# A minibinder against a Haladaptatus DUF7344 protein

A phenylalanine projects from a helix of the target, a DUF7344 domain-containing protein from Haladaptatus. In the starting model, five side chains of a 78-residue, three-helix minibinder gathered around its ring.

Target sequence: MLPFEFRDSPDSSNLDSVFETFSDDQRRQLLCHLSESSDGTATVDELRDVLDGDSRRTETRLRHVHLPHLESLSLVEYDERSETVRYRETPLLEELLDCCFEHRTPQA

Starting binder: NFPPGATRAVRRMIRLARAMSPHHLRKYAAVLLSMQRDERRRLARARRARDRAGTRLHQSNVRGVEMALAEANRLLAQ

In silico complex, binder last:
């Protein structure tokens, strides 16, 4: 029953969604940045700058792969008008980010 | 109990693995594998850049993820 802290009763797929999200390095980088933000938000431009890789290919993947994926799973809210992304905290996501955060970056 | 030398973060990773159903544990193991690949790439980058602090950090991260992954795989073998 301990995983039940991380499982909404009607939404065991929420756990599957978090694991699927966390399997991609760029999505982990996005979520780490958003979780470190004071209000859980960042613009698409800020997120693009955080990610490694070719800036054009990175922006295309951010807009057409990552953000749709995260939004469809309700892990973020995306406002197209302001191009602002807001992180939606969940207990499992926070636990995974805490574990990785200490070991992933020199700044941590 | 925990492997000798496990940091607090690694202990959290291991406790999380122990709390999961086999279904979620398989998915968690896949996440740990992805993290291991990522940290190995960052380690190689830090070494090429002669970033001593980054090298130490990413070596520690690789070892920690390996400990958690070993526990996840042990549990899945049961």
């Amino acid at each position: 029953m301990l995983p039940f802290e991380f499982r909404d009763s009607p939404d065991s797929s929420n756990l599957d969604s978090v694991f699927e999200t966390f399997s991609d390095d760029q999505r982990r980088q996005l979520l780490c940045h958003l979780s470190e933000s004071s209000d859980g938000t960042a613009t698409v431009d800020e997120l693009r700058d955080v990610l490694d890789g070719d800036s054009r290919r990175t922006e295309t993947r951010l807009r057409h792969v990552h953000l749709p994926h995260l939004e469809s799973l309700s892990l973020v809210e995306y406002d197209e008008r302001s191009e602002t992304v807001r992180y939606r905290e969940t207990p499992l996501l926070e636990e995974l980010l805490d574990c990785c955060f200490e070991h992933r970056t020199p700044q941590a | 109990n925990f492997p000798p030398g496990a940091t607090r973060a690694v202990r959290r990773m291991i406790r999380l693995a122990r709390a999961m159903s086999p279904h979620h544990l398989r998915k968690y193991a896949a996440v740990l594998l992805s993290m291991q690949r990522d940290e190995r790439r960052r380690l190689a980058r830090a070494r090429r850049a002669r970033d001593r602090a980054g090298t130490r950090l990413h070596q520690s991260n690789v070892r920690g993820v390996e400990m958690a992954l070993a526990e996840a795989n042990r549990l899945l073998a049961q």

All structures and effects on binding described here were computed by a prediction model, with nothing measured at the bench. Each mutant carried one binder edit and was compared with its parent, the best design so far.

## Around target Phe19 and the polar contacts

His24→Leu replaced a histidine that lay against target Leu15 and Phe19 and hydrogen-bonded to Asp16. The mutant was level with the start by the score. Leucine only grazed target Phe4, Leu15 and Phe19, so the hydrogen bond seemed dispensable.

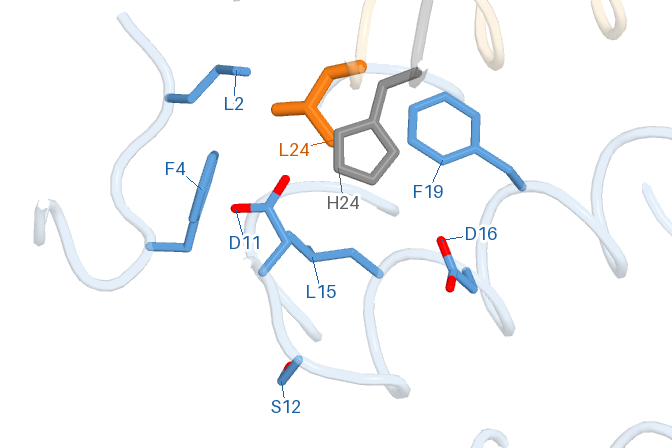
His24→Leu near target Leu15, Asp16 and Phe19, with the old side chain gray, the new one orange and target residues blue. Each close-up shows one of several predicted models, with close polar atoms joined by dashes; the discussion ignores those that don't recur across predictions.

Ala19→Gln lengthened a first-helix residue that just reached target Leu2. Predicted binding hardly moved. Glutamine brushed target Met1, Leu2 and Phe6, probably too lightly to matter.

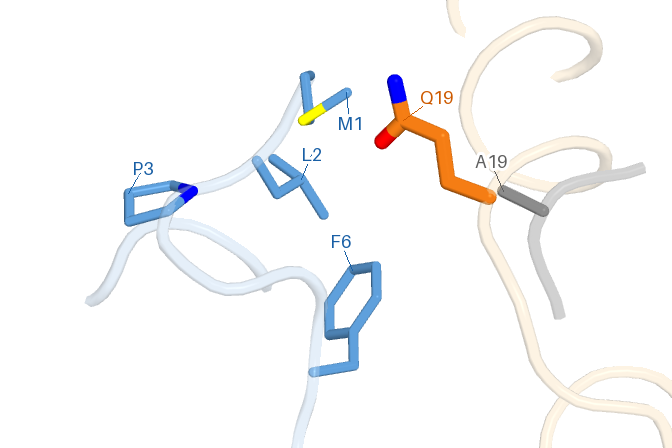
Ala19→Gln beside target Met1, Leu2 and Phe6.

In the second helix, Ser34→Asp changed a residue hydrogen-bonded to target Arg28 and the backbone of Ser23. This was a poorer predicted binder. The model could not place it reliably, so any explanation is tentative, but aspartate cannot donate a hydrogen bond as the serine hydroxyl does, and it would bring negative charge near target Asp25.

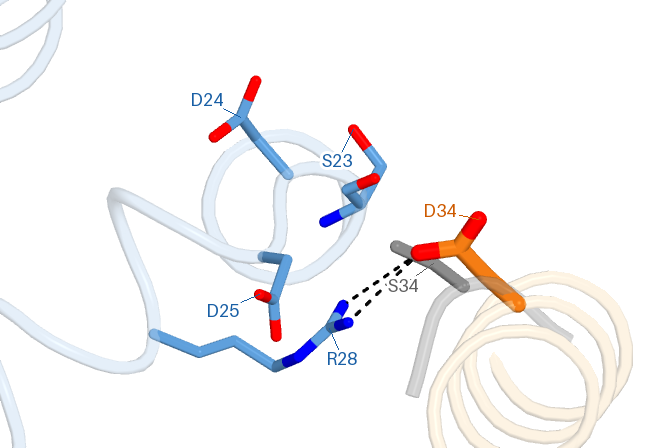
Ser34→Asp with target Ser23, Asp25 and Arg28.

Asn61→Asp altered a third-helix residue that hydrogen-bonded to target His103 and rested against it. By the score, the two designs were comparable. Aspartate only skimmed target His103 and Arg104, suggesting that those bonds had contributed little.

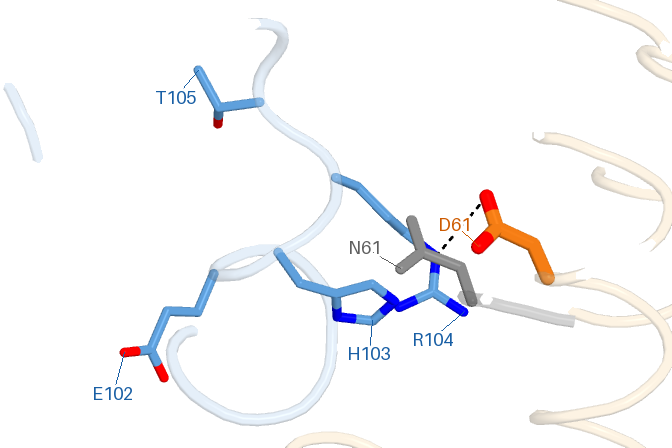
Asn61→Asp near target His103 and Arg104.

Tyr28→His shrank a ring that touched target Phe19 and Leu96. The mutant was neither superior nor inferior by the score. Histidine kept only the contact with target Phe19, which apparently sufficed.

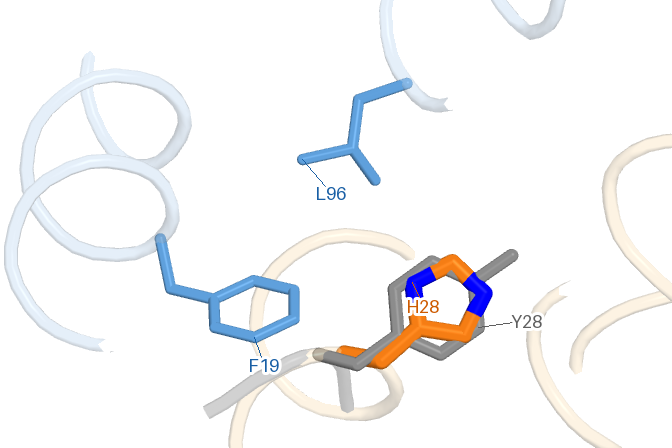
Tyr28→His with target Phe19 and Leu96.

Met20→Leu changed a residue in the loop between the binder's first two helices, where methionine leaned on target Phe19. The result was a better predicted binder, and the edit was carried forward. Leucine met the same ring, while binder Tyr28 lost touch with target Leu96. The contacts do not explain the gain, though a less flexible side chain may cost less to hold in place.

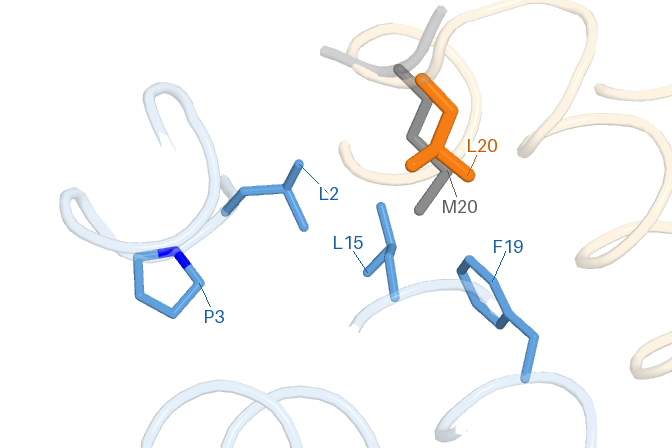
Met20→Leu beside target Leu15 and Phe19.

## The target's C-terminal loop and the Asp25 patch

Ala9→Arg replaced a first-helix alanine that had no consistent target contact in the Leu20 design. It proved superior by the score and was kept. Arginine reached target Cys99, hydrogen-bonding to its backbone, and formed a salt bridge with target Glu102; binder Arg12 also paired with target Glu95. A long, positive side chain probably suited this acidic stretch and its available backbone carbonyls.

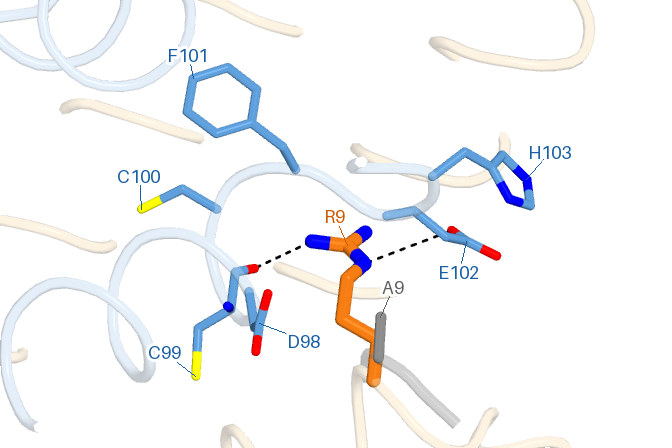
Ala9→Arg alongside target Cys99 and Glu102.

Asp38→Ala removed a second-helix carboxylate that formed a salt bridge with target Arg28 but also pressed against target Asp25. The mutant was a far better predicted binder and became the best design so far. Alanine still touched target Asp25, and relief of the charge repulsion likely outweighed the lost bridge. Binder Arg9 shifted as well, leaving target Glu102 for Cys100, Phe101 and the backbone of His103.

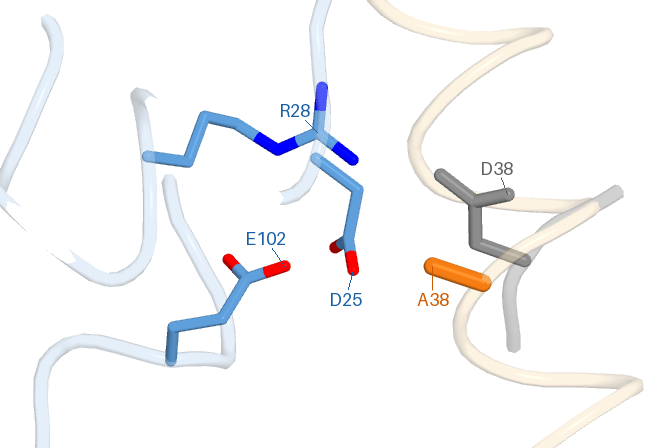
Asp38→Ala with target Asp25 and Arg28.

One turn away, Met35→Glu put a charge where methionine lay against target Arg28 and Phe101. By the score it was inferior, so methionine stayed. Glutamate made a salt bridge with target Arg28 but sat close to Asp25 and lost Phe101, while binder Arg9 gave up several contacts. Repulsion and lost packing presumably cost more than the bridge returned.

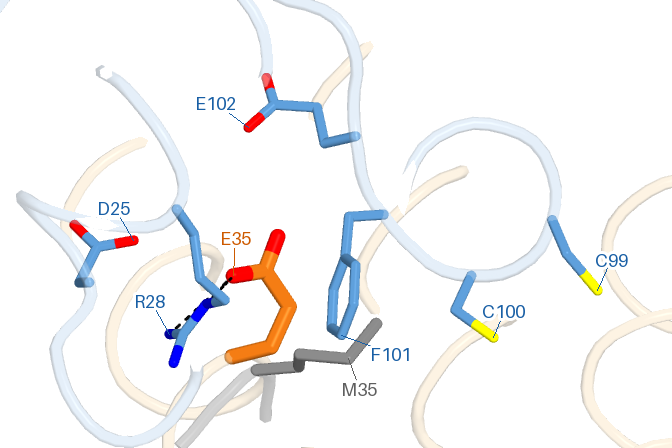
Met35→Glu among target Asp25, Arg28 and Phe101.

## The Phe19 face and its margins

Tyr28→Phe took the hydroxyl from a ring resting on target Phe19. Predicted binding was essentially unchanged. Phenylalanine held the same contact, so the hydroxyl appeared unnecessary.

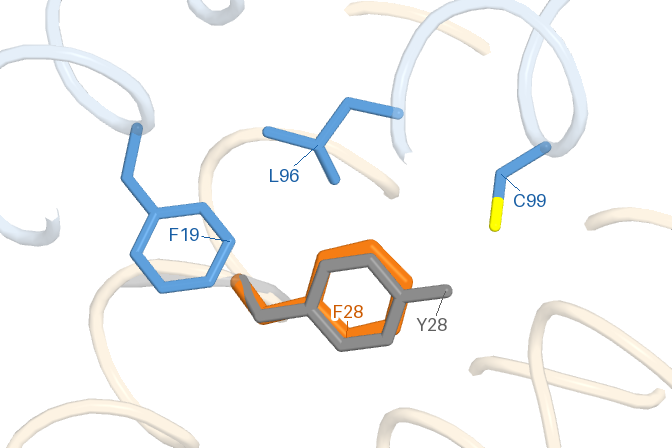
Tyr28→Phe near target Phe19, Leu96 and Cys99.

Tyr28→Arg exchanged that same ring, the partner of target Phe19, for a flexible, charged chain. This gave a poorer predicted binder. Arginine still reached target Phe19, but binder Arg9 lost its hydrogen bonds to the target's C-terminal loop. Since histidine and phenylalanine had both been tolerated, the position seemed to prefer an aromatic ring.

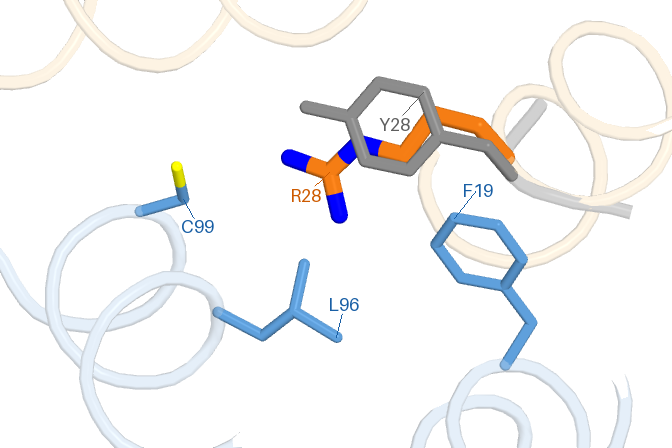
Tyr28→Arg near target Phe19, Leu96 and Cys99.

Gln36→Arg changed a second-helix residue with no lasting target contact. The score did not clearly separate mutant from parent. Arginine found no partner either, as expected outside the interface.

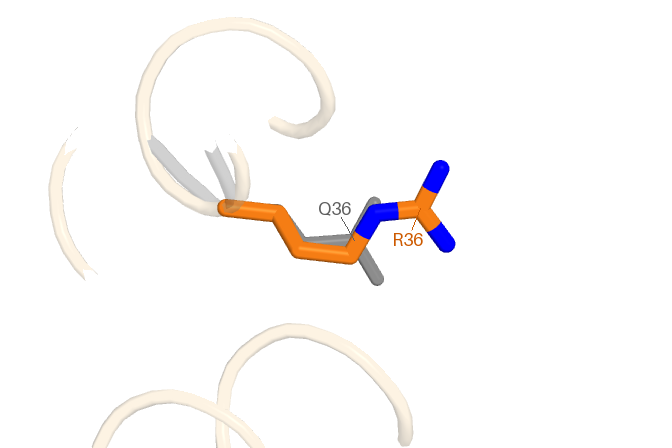
Gln36→Arg, with no target residue close enough to show.

Ala19→Gln was tried again, now in a design where the alanine made no stable contact with the target. It was an equivalent predicted binder. Glutamine settled against target Leu2, a peripheral contact that evidently added little.

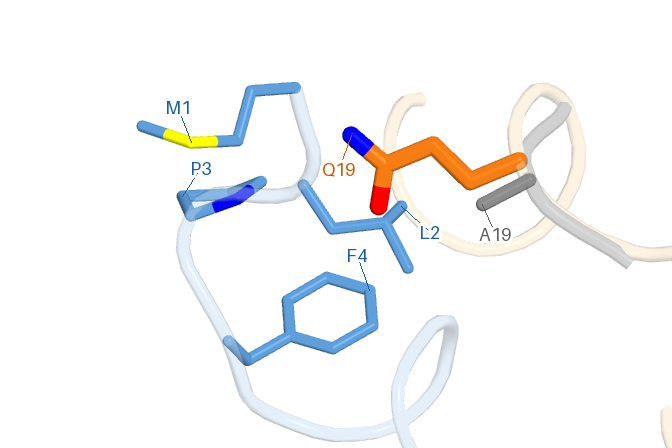
Ala19→Gln beside target Met1, Leu2 and Phe4.

Lys27→Arg swapped a lysine lying along target Asp16 and Phe19. The mutant came out about even by the score. Arginine retained only target Phe19; that contact and the conserved charge may have been enough.

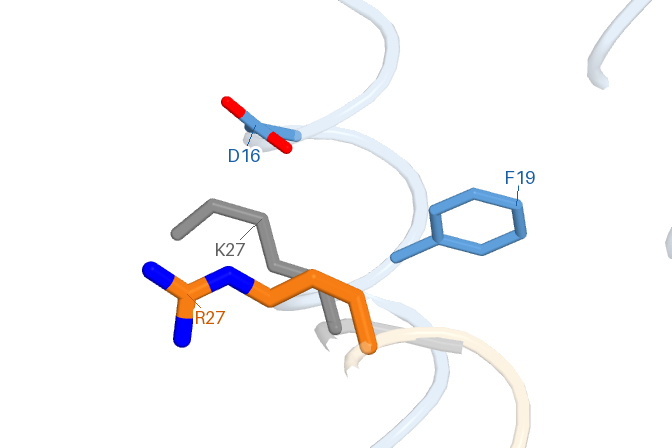
Lys27→Arg with target Asp16 and Phe19.

## The acidic rim and the Cys99–Phe101 stretch

Arg42→Tyr replaced a second-helix arginine that formed salt bridges with target Asp25, Asp52 and Glu102. It was neither a better nor a poorer predicted binder. Tyrosine hydrogen-bonded to target Asp25 and Gln29, perhaps making up for the bridges.

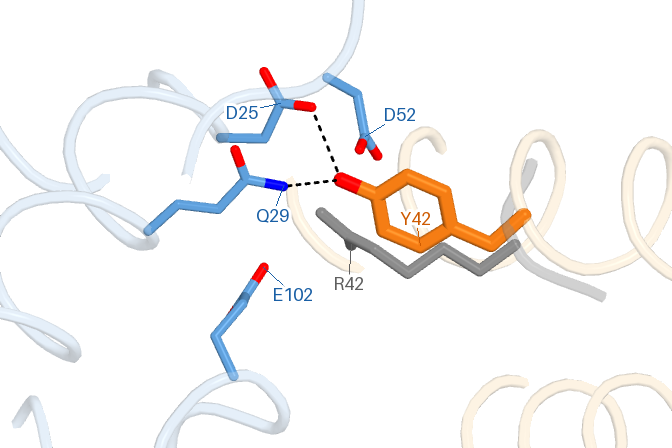
Arg42→Tyr among target Asp25, Gln29, Asp52 and Glu102.

Met13→Val shortened a first-helix side chain touching target Cys99 and Phe101. The score showed little difference. Valine kept target Cys99, and binder Val10 took up contact with target Phe101, which may have compensated.

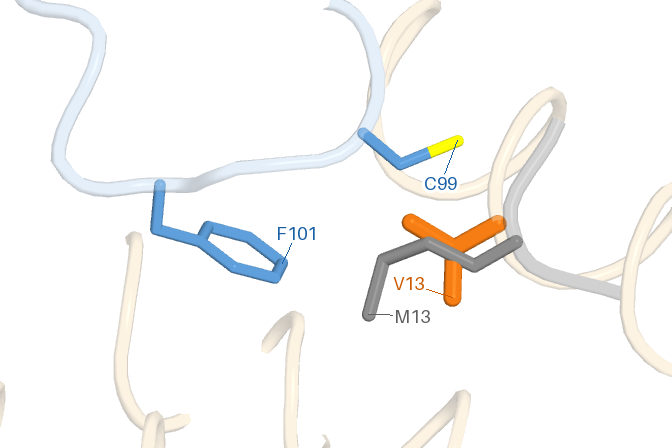
Met13→Val with target Cys99 and Phe101.

Arg9→Lys changed the residue that ran along target Cys99 to Phe101 and hydrogen-bonded to the backbones of Cys100 and His103. Predicted binding held steady. Lysine covered the same stretch and bonded to the backbones of target Asp98 and Cys100, suggesting that either long, positive donor could serve.

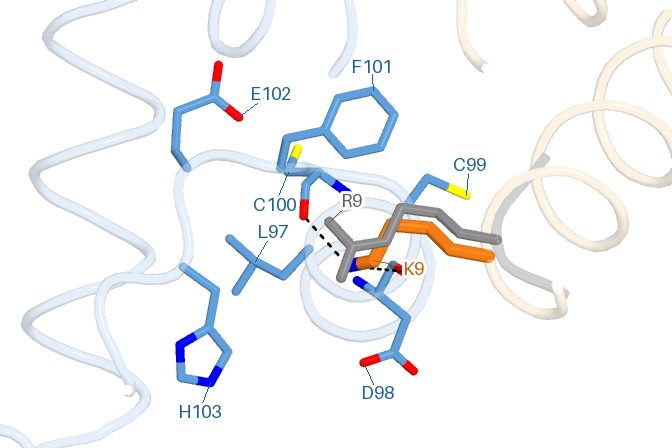
Arg9→Lys alongside target Asp98 through His103.

Arg41→Asp reversed the charge of a residue paired with target Asp25. The mutant was on a par with its parent by the score. Aspartate made no persistent contact, so it probably stayed clear of the repulsion seen at binder position 38, and the bridge itself seemed expendable.

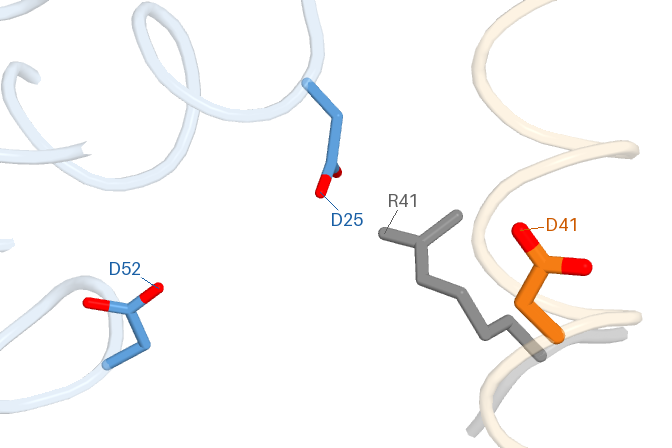
Arg41→Asp near target Asp25 and Asp52.

Leu33→Glu put an acid at a second-helix position that did not engage the target. The two were similar predicted binders. Glutamate also stayed out of the interface, which likely explains the tolerance.

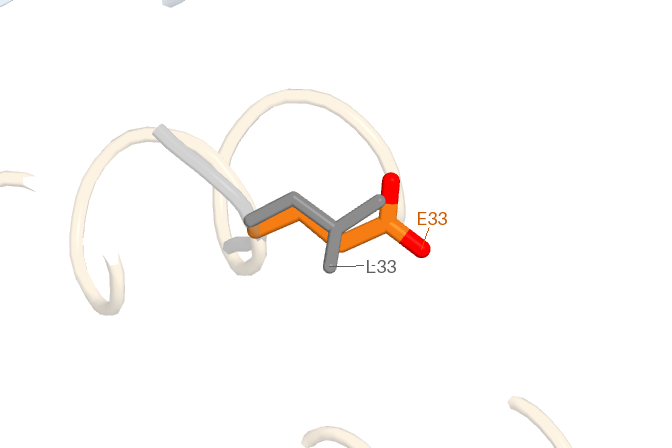
Leu33→Glu, with no target residue near enough to draw.

## The interface as a whole

The best design overall carried Ala9→Arg/Met20→Leu/Asp38→Ala. It was a far better predicted binder than the start, and its interface was modelled with confidence.

Final binder: NFPPGATRRVRRMIRLARALSPHHLRKYAAVLLSMQRAERRRLARARRARDRAGTRLHQSNVRGVEMALAEANRLLAQ

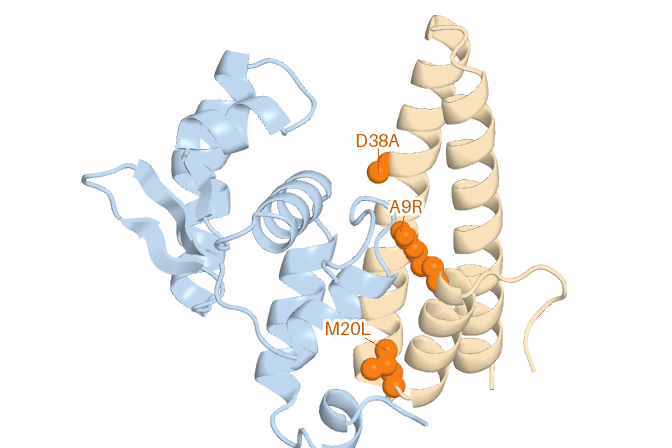
The final complex, with the target pale blue, the binder pale orange, and binder Arg9, Leu20 and Ala38 as orange spheres.

The predictions favor a largely nonpolar collar around target Phe19, with leucine over methionine at binder position 20 and an aromatic ring over arginine at 28. Binder Val31 also lay in this collar but was never varied. Along the target's C-terminal loop, they favor a long, positive side chain at binder position 9, either arginine or lysine, that can reach backbone carbonyls.

Near target Asp25 and Arg28, they favor uncharged binder residues: a hydrogen-bonding serine at 34, a hydrophobic methionine at 35 and a small alanine at 38. Acids are best avoided at all three, even where they can pair with target Arg28. Farther out, the salt bridges of binder positions 41 and 42 and the hydrogen bonds of 24 and 61 could be given up, one position at a time, with little predicted cost.